# Nanobody side chains at a helical face of ribonuclease VapC

A glutamate near the end of a helix was the most distinctive residue of this site on ribonuclease VapC, from Alphaproteobacteria. In the starting model, backbone groups from both CDR1 and CDR2 of the binder, a nanobody (VHH), formed hydrogen bonds with it. All structures and outcomes here came from computation, and no affinity was measured.

Target sequence: MSEGVFVDASALTAILLREPEANDLSSRLVGSQRRLTSAIALYETALAVASRKRVAVTESRSYALDLVHETAIDVIDVTAEVGRLAIDAHLRYGKGTGHPAQLNMGDCFAYACAKAHGVGLLYKGDDFAHTDLA

Starting nanobody: QVQLQESGGGLVQPGGSLRLSCAASGFVESIGNMYWVRQAPEKGLEWVSTIILIIKLKYYKDSVKGRFTVSRDNAKNTLYLQMNSLKPEDAAQYYCAALAKEDGRYATYRGQGTQVTVSS

Numbering is sequential along each chain and follows no antibody scheme. The glutamate was target E70, on a helix that also carried D66, L67 and T71. Binder Y35, W47 and Y59 lay against another target helix, bearing N23, S26, S27 and V30, while CDR3 reached target R35 and the loop from A72 to D74. Each mutant was built on the best design up to that point, called the current lead, and compared with it.

## CDR1 beside target E70

G32K reduced predicted binding. Binder G32 had only grazed target E70, and with lysine there the nanobody could not be placed with confidence, leaving no new contacts to read. Glycine takes little room and permits unusual backbone angles, either of which may have mattered. The starting design remained the current lead.

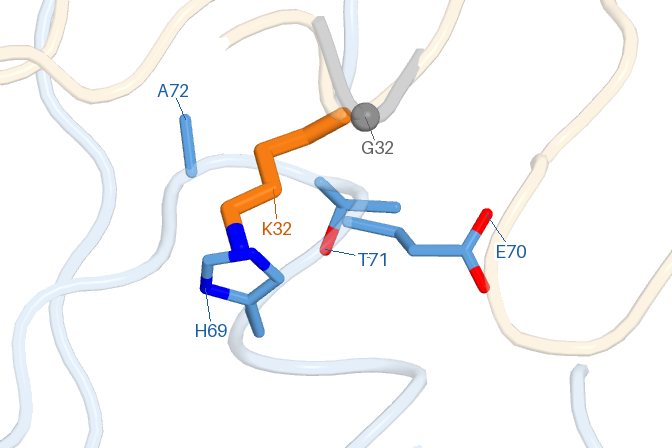
G32K laid onto the earlier design's pose, with the old side chain in gray, the new one in orange and target H69, E70, T71 and A72 in blue. These views use one predicted model apiece and draw its polar contacts as dashes; a bond that most other predictions lack is treated as absent in the text.

In silico, G32E was expected to lower affinity sharply. The light touch of glycine on target E70 again gave way to an uncertain pose, and the edit was dropped. Since both charges fared badly, size or loop shape was the likelier common cause, with repulsion from E70 perhaps adding to the cost of glutamate.

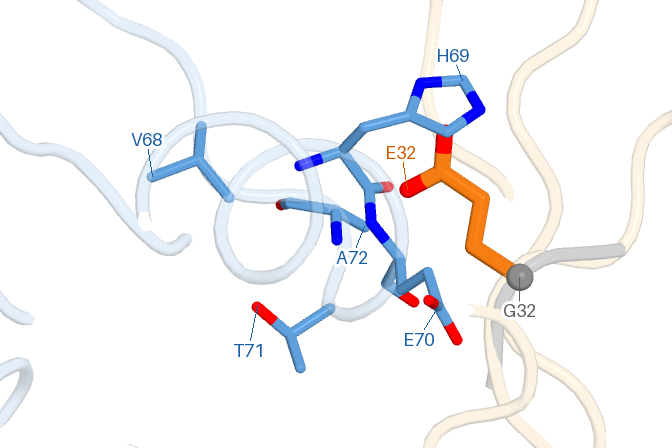
G32E laid onto the earlier design's pose, beside target V68, H69, E70, T71 and A72.

## CDR2 on the helix bearing target S26

With T50W, the binder's modelled hold on the target was essentially unchanged. Threonine had barely reached target V30, whereas tryptophan lay against S26, V30 and T71. Elsewhere, binder I54 took over the contact with target D66 from binder I55, which also lost its backbone hydrogen bond to target E70, and binder Y59 stopped packing against target I15. The gains and losses may have cancelled, and T50 stayed.

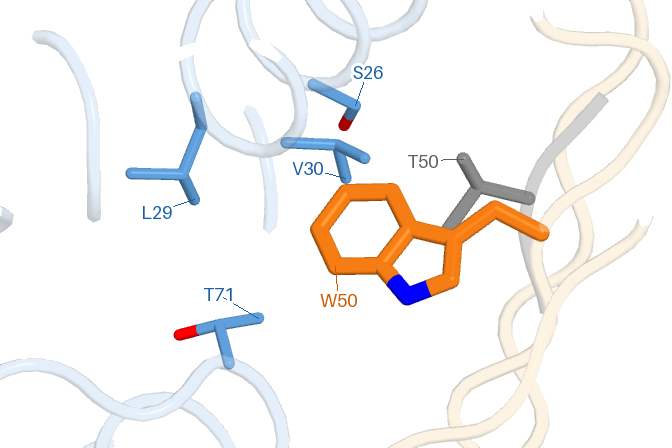
T50W with target S26, L29, V30 and T71.

The Y59P mutant was compared with the current lead, and its predicted binding was judged about equivalent. Tyrosine had hydrogen-bonded to the backbone of target I15 and covered I15, A22, N23 and S26, while proline met only S26 and S27. The pose shifted, bringing binder N33, T50 and I54 against target E70, V30 and D66, respectively, as binder I52 and I55 lost some packing. That rearrangement perhaps compensated for the missing aromatic ring. The edit was not kept.

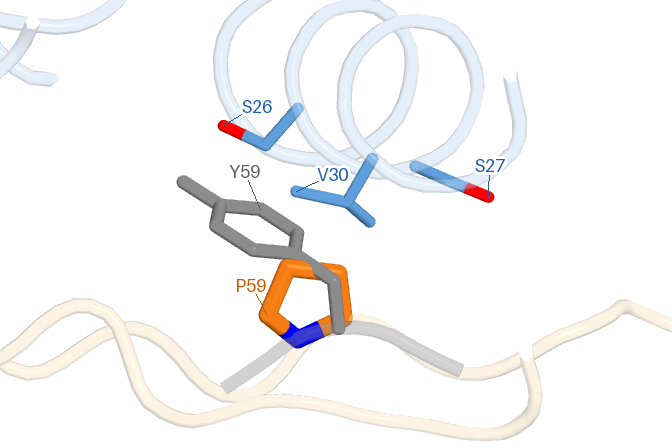
Y59P with the old binder laid onto the new pose, near target S26, S27 and V30.

## CDR3 and the loops around target E70

Y106P tentatively improved binding in the model. In CDR3, tyrosine had rested on target A72, I73 and D74, yet proline only skimmed R35 and A72, so the contacts did not explain the gain. Proline restricts the backbone and may have steadied a useful loop shape. This mutant became the current lead.

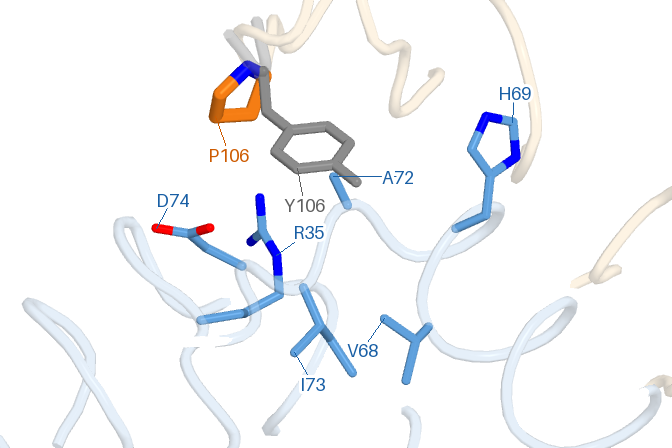
Y106P with target R35, V68, H69, A72, I73 and D74.

By computation, N33F/L53G was expected to lower affinity. In the current lead, binder N33 made only glancing contact with target V30, E70 and T71, and phenylalanine settled against V30 and T71. Glycine at binder position 53 kept the backbone hydrogen bond to target E70. Despite other new contacts, including a backbone hydrogen bond from binder K56 to target R18, binder I55 lost its bond to target E70. That loss or a more flexible CDR2 could have been responsible. Neither edit was tested alone, and both were dropped.

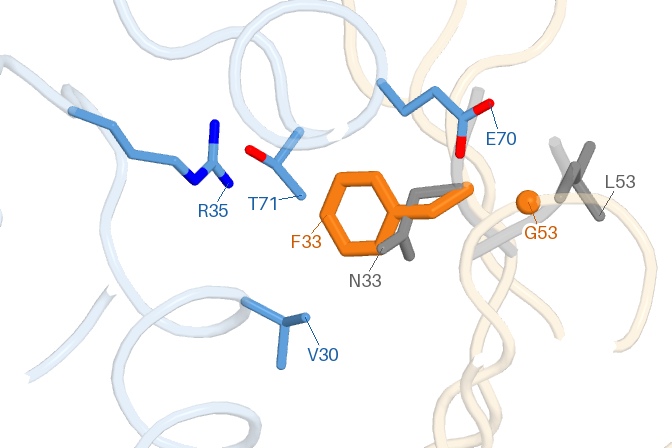
N33F/L53G with target V30, R35, E70 and T71.

With I54K/Y59W, the predicted hold on the target loosened. Lysine formed a salt bridge with target D66 but gave up the packing and backbone hydrogen bond that isoleucine had made with E70. Binder I55 lost its bond to that glutamate too. Tryptophan touched only target I15, without tyrosine's hydrogen bond or its reach across A22, N23 and S26. The new charge pair apparently could not cover these losses, and the current lead stood.

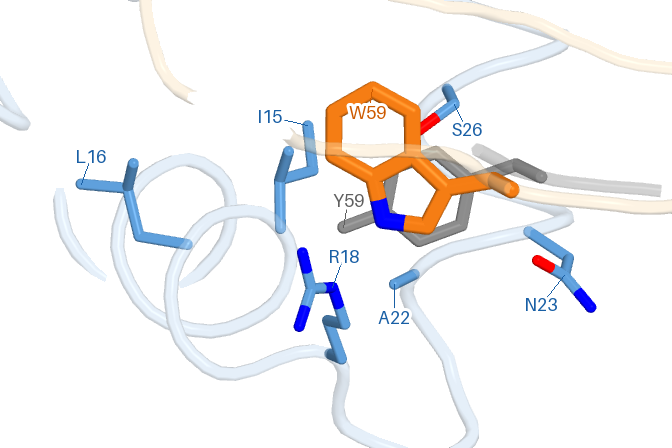
The Y59W edit with target I15, L16, R18, A22, N23 and S26.

Set against the current lead, the K101W mutant was judged far worse in predicted binding. Lysine had lightly brushed target H69 and I73, and the tryptophan mutant had no reliable pose. A rigid indole may not have fitted where a flexible, charged chain could bend toward water. K101 was retained.

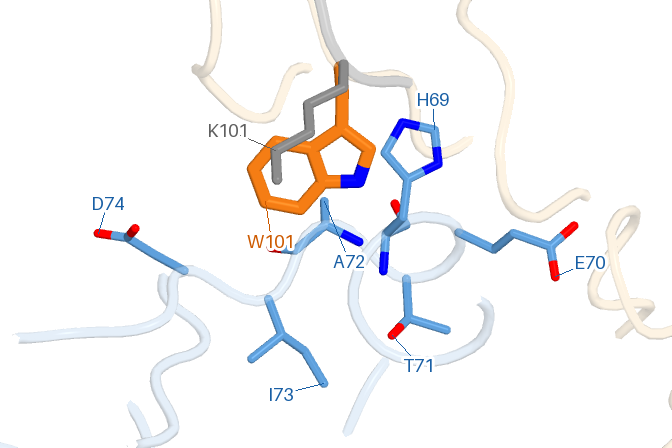
K101W laid onto the earlier design's pose, beside target H69 through D74.

L99W/K101E greatly reduced binding, as far as the prediction could tell. Binder L99 had nestled against target V30, R35 and T71, with binder K101 just reaching target H69 and I73, but the mutant could not be confidently positioned. Tryptophan might have overfilled the leucine's space, or glutamate might have been repelled by target E70 and D74. The pair could not separate these explanations and was discarded.

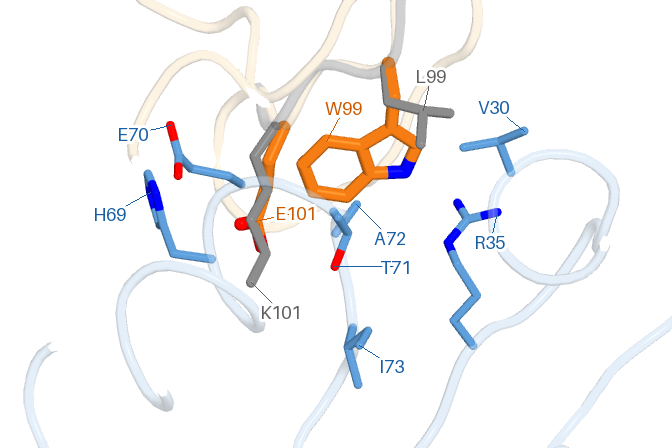
L99W/K101E laid onto the earlier design's pose, with target V30, R35 and H69 through I73.

In silico, N33R/L53H was expected to weaken affinity severely. Binder N33 had sat lightly against target V30, E70 and T71, and the backbone of binder L53 had bonded to target E70. No trustworthy arrangement replaced these contacts. Arginine near a glutamate can look attractive, but here it may have crowded the backbone's close approach, and histidine may also have disturbed CDR2. Neither edit was carried forward.

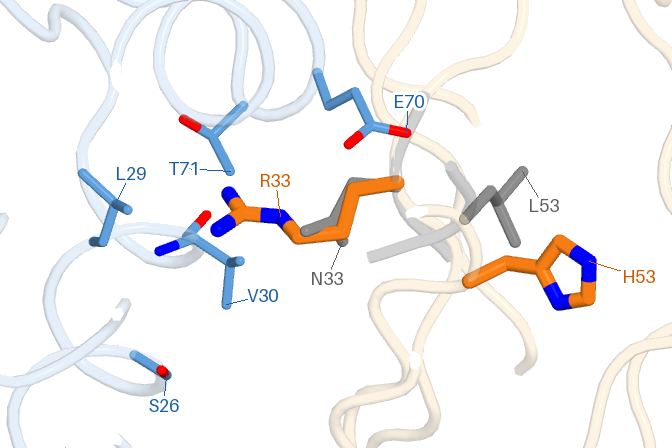
N33R/L53H laid onto the earlier design's pose, with target S26, L29, V30, E70 and T71.

## The patch at target D66 and the base of CDR3

With I54K/T108Q, the modelled hold tightened greatly. Lysine again formed a salt bridge with target D66, this time preserving the packing and backbone hydrogen bond that isoleucine had made with E70. In CDR3, T108 had lacked any steady contact, whereas the longer glutamine hydrogen-bonded to the backbone of target V30. Binder N33 also regained the backbone-to-backbone bond with target E70 seen in the starting design.

I54K had thus fared differently with different partners. The salt bridge may have helped when the bonds to target E70 survived, but neither edit could be credited alone. Both joined Y106P in the current lead.

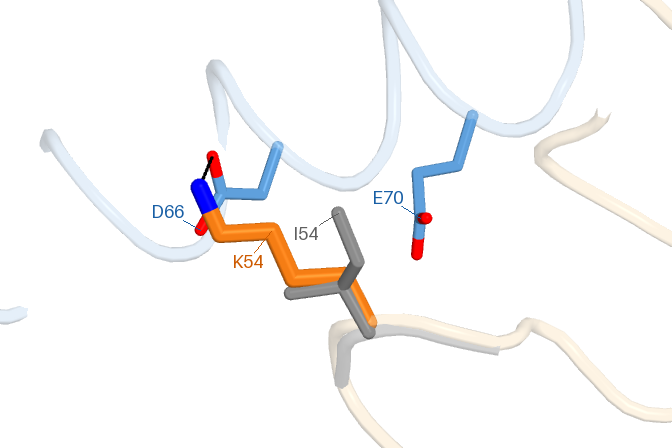
The I54K edit with target D66 and E70.

The I55L mutant was weighed against that lead, and its computed binding was judged better. Leucine kept isoleucine's contacts with target D66 and L67 and the backbone hydrogen bond to E70, and it also reached Y63. The two side chains are isomers, but leucine branches one carbon farther from the backbone, which probably suited this largely nonpolar patch. I55L was added to the current lead.

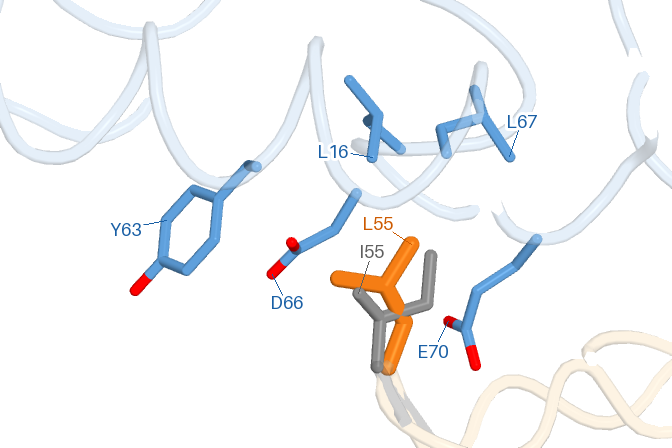
I55L with target L16, Y63, D66, L67 and E70.

Predicted binding fell steeply after L55N/L99E. Binder L55 had covered target Y63, D66 and L67, and binder L99 had lain against target V30, R35 and T71. With both replaced, no dependable pose emerged. Burying an amide or a carboxylate is costly without well-placed polar partners, a plausible problem at either position, even with target R35 near the glutamate. Both leucines stayed.

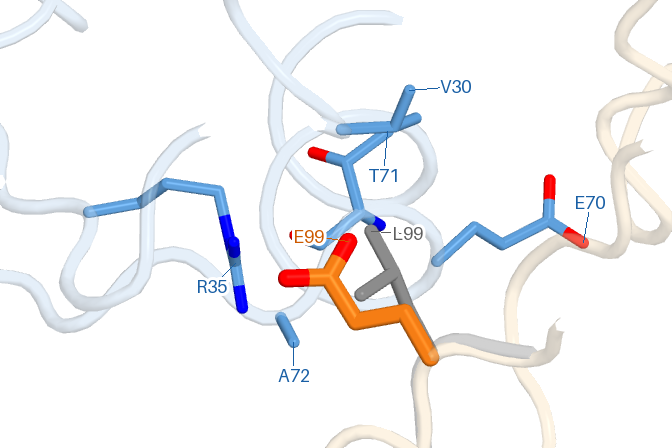
The L99E edit laid onto the earlier design's pose, with target V30, R35, E70, T71 and A72.

## Around target V30

N33D/Q108F was computed to lower affinity by a wide margin. In the current lead, binder N33 and Q108 had bonded to the backbones of target E70 and V30, respectively, but the mutant's placement was too uncertain to interpret. Aspartate would bring a negative charge near target E70, and a phenylalanine side chain cannot supply glutamine's hydrogen bond. Either could have contributed, and neither was kept.

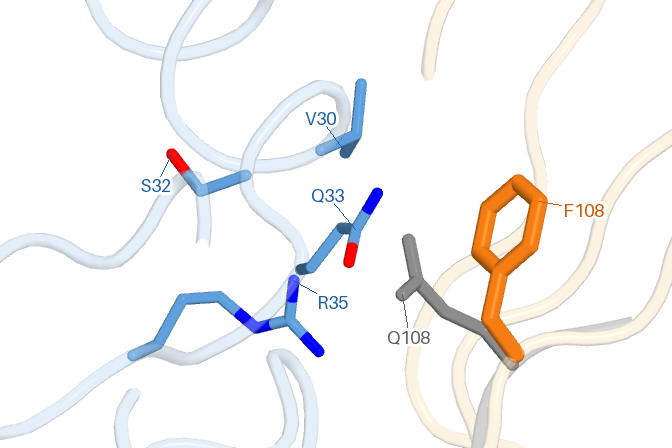
The Q108F edit laid onto the earlier design's pose, with target V30, S32, Q33 and R35.

With Q108Y, the predicted grip loosened. Tyrosine exchanged glutamine's bond to the backbone of target V30 for hydrogen bonds to R35 and the backbone of S32. Binder L99 traded target V30 for A72, and binder K101 lost a bond it had by then acquired to the backbone of target I73, although binder N33 gained one to the backbone of target E70. The larger ring may have nudged CDR3 out of a better position, so the current lead kept Q108.

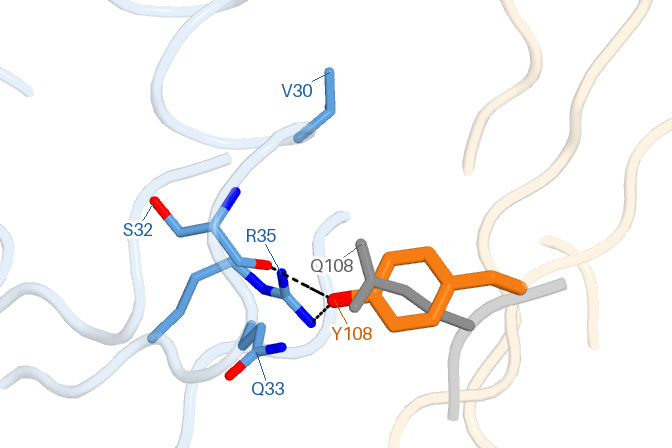
Q108Y with target V30, S32, Q33 and R35.

The Y35F mutant was judged about equal to the current lead in predicted binding. Both rings rested on target V30, suggesting that the hydroxyl contributed little. The hydrogen bond from binder Q108 to the backbone of target V30 disappeared without evident cost, a reason not to treat that bond as essential. Y35 was retained.

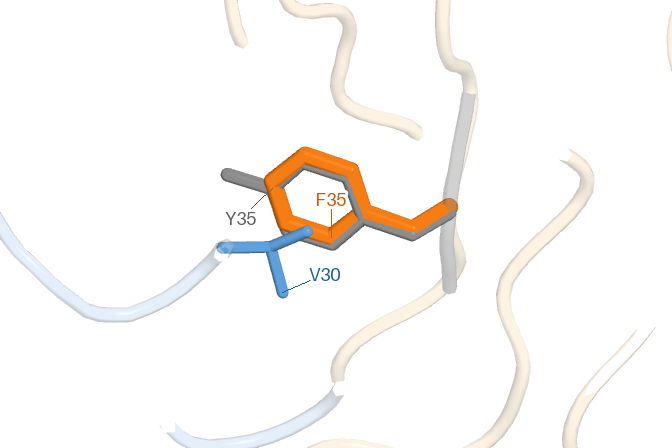
Y35F with target V30.

## The interface as a whole

The highest-ranked design in the series carried I54K/I55L/Y106P/T108Q. Its interface was modelled with confidence, and its predicted binding was far better than that of the starting nanobody.

Final sequence: QVQLQESGGGLVQPGGSLRLSCAASGFVESIGNMYWVRQAPEKGLEWVSTIILKLKLKYYKDSVKGRFTVSRDNAKNTLYLQMNSLKPEDAAQYYCAALAKEDGRPAQYRGQGTQVTVSS

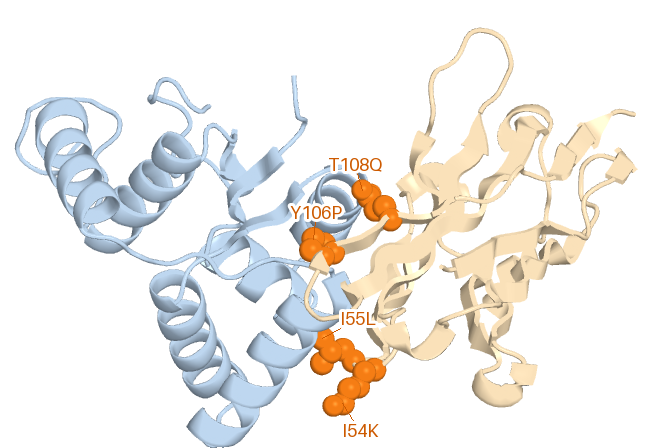
The whole final complex, with the target in pale blue, the binder in pale orange and the side chains that differ from the start as orange spheres.

The predictions favored a binder that surrounded target E70 with backbone hydrogen bonds from positions 33, 53, 54 and 55. Beside these, they preferred leucine at binder position 55, against target Y63 and L67. They also favored, as a pair, lysine at 54 opposite target D66 and glutamine at 108 near the backbone of target V30. Proline was preferred to tyrosine at binder position 106, possibly for loop shape.

The favored interface also kept an aliphatic side chain at binder position 99, against target V30, R35 and T71, and an aromatic ring at 35, where tyrosine and phenylalanine served about equally. Binder W47, L57 and Y59 covered the target's surface from I15 to S27, although proline was tolerated at binder position 59.

The predictions argued against a long, charged side chain in place of binder G32, tryptophan at 101 and tyrosine at 108. With less certainty, because those edits came in pairs, they also disfavored bulk or charge at binder positions 33 and 99 and a polar residue at 55. Larger side chains and extra contacts were no guarantee of better predicted binding, particularly when the backbone bonds around target E70 were disturbed.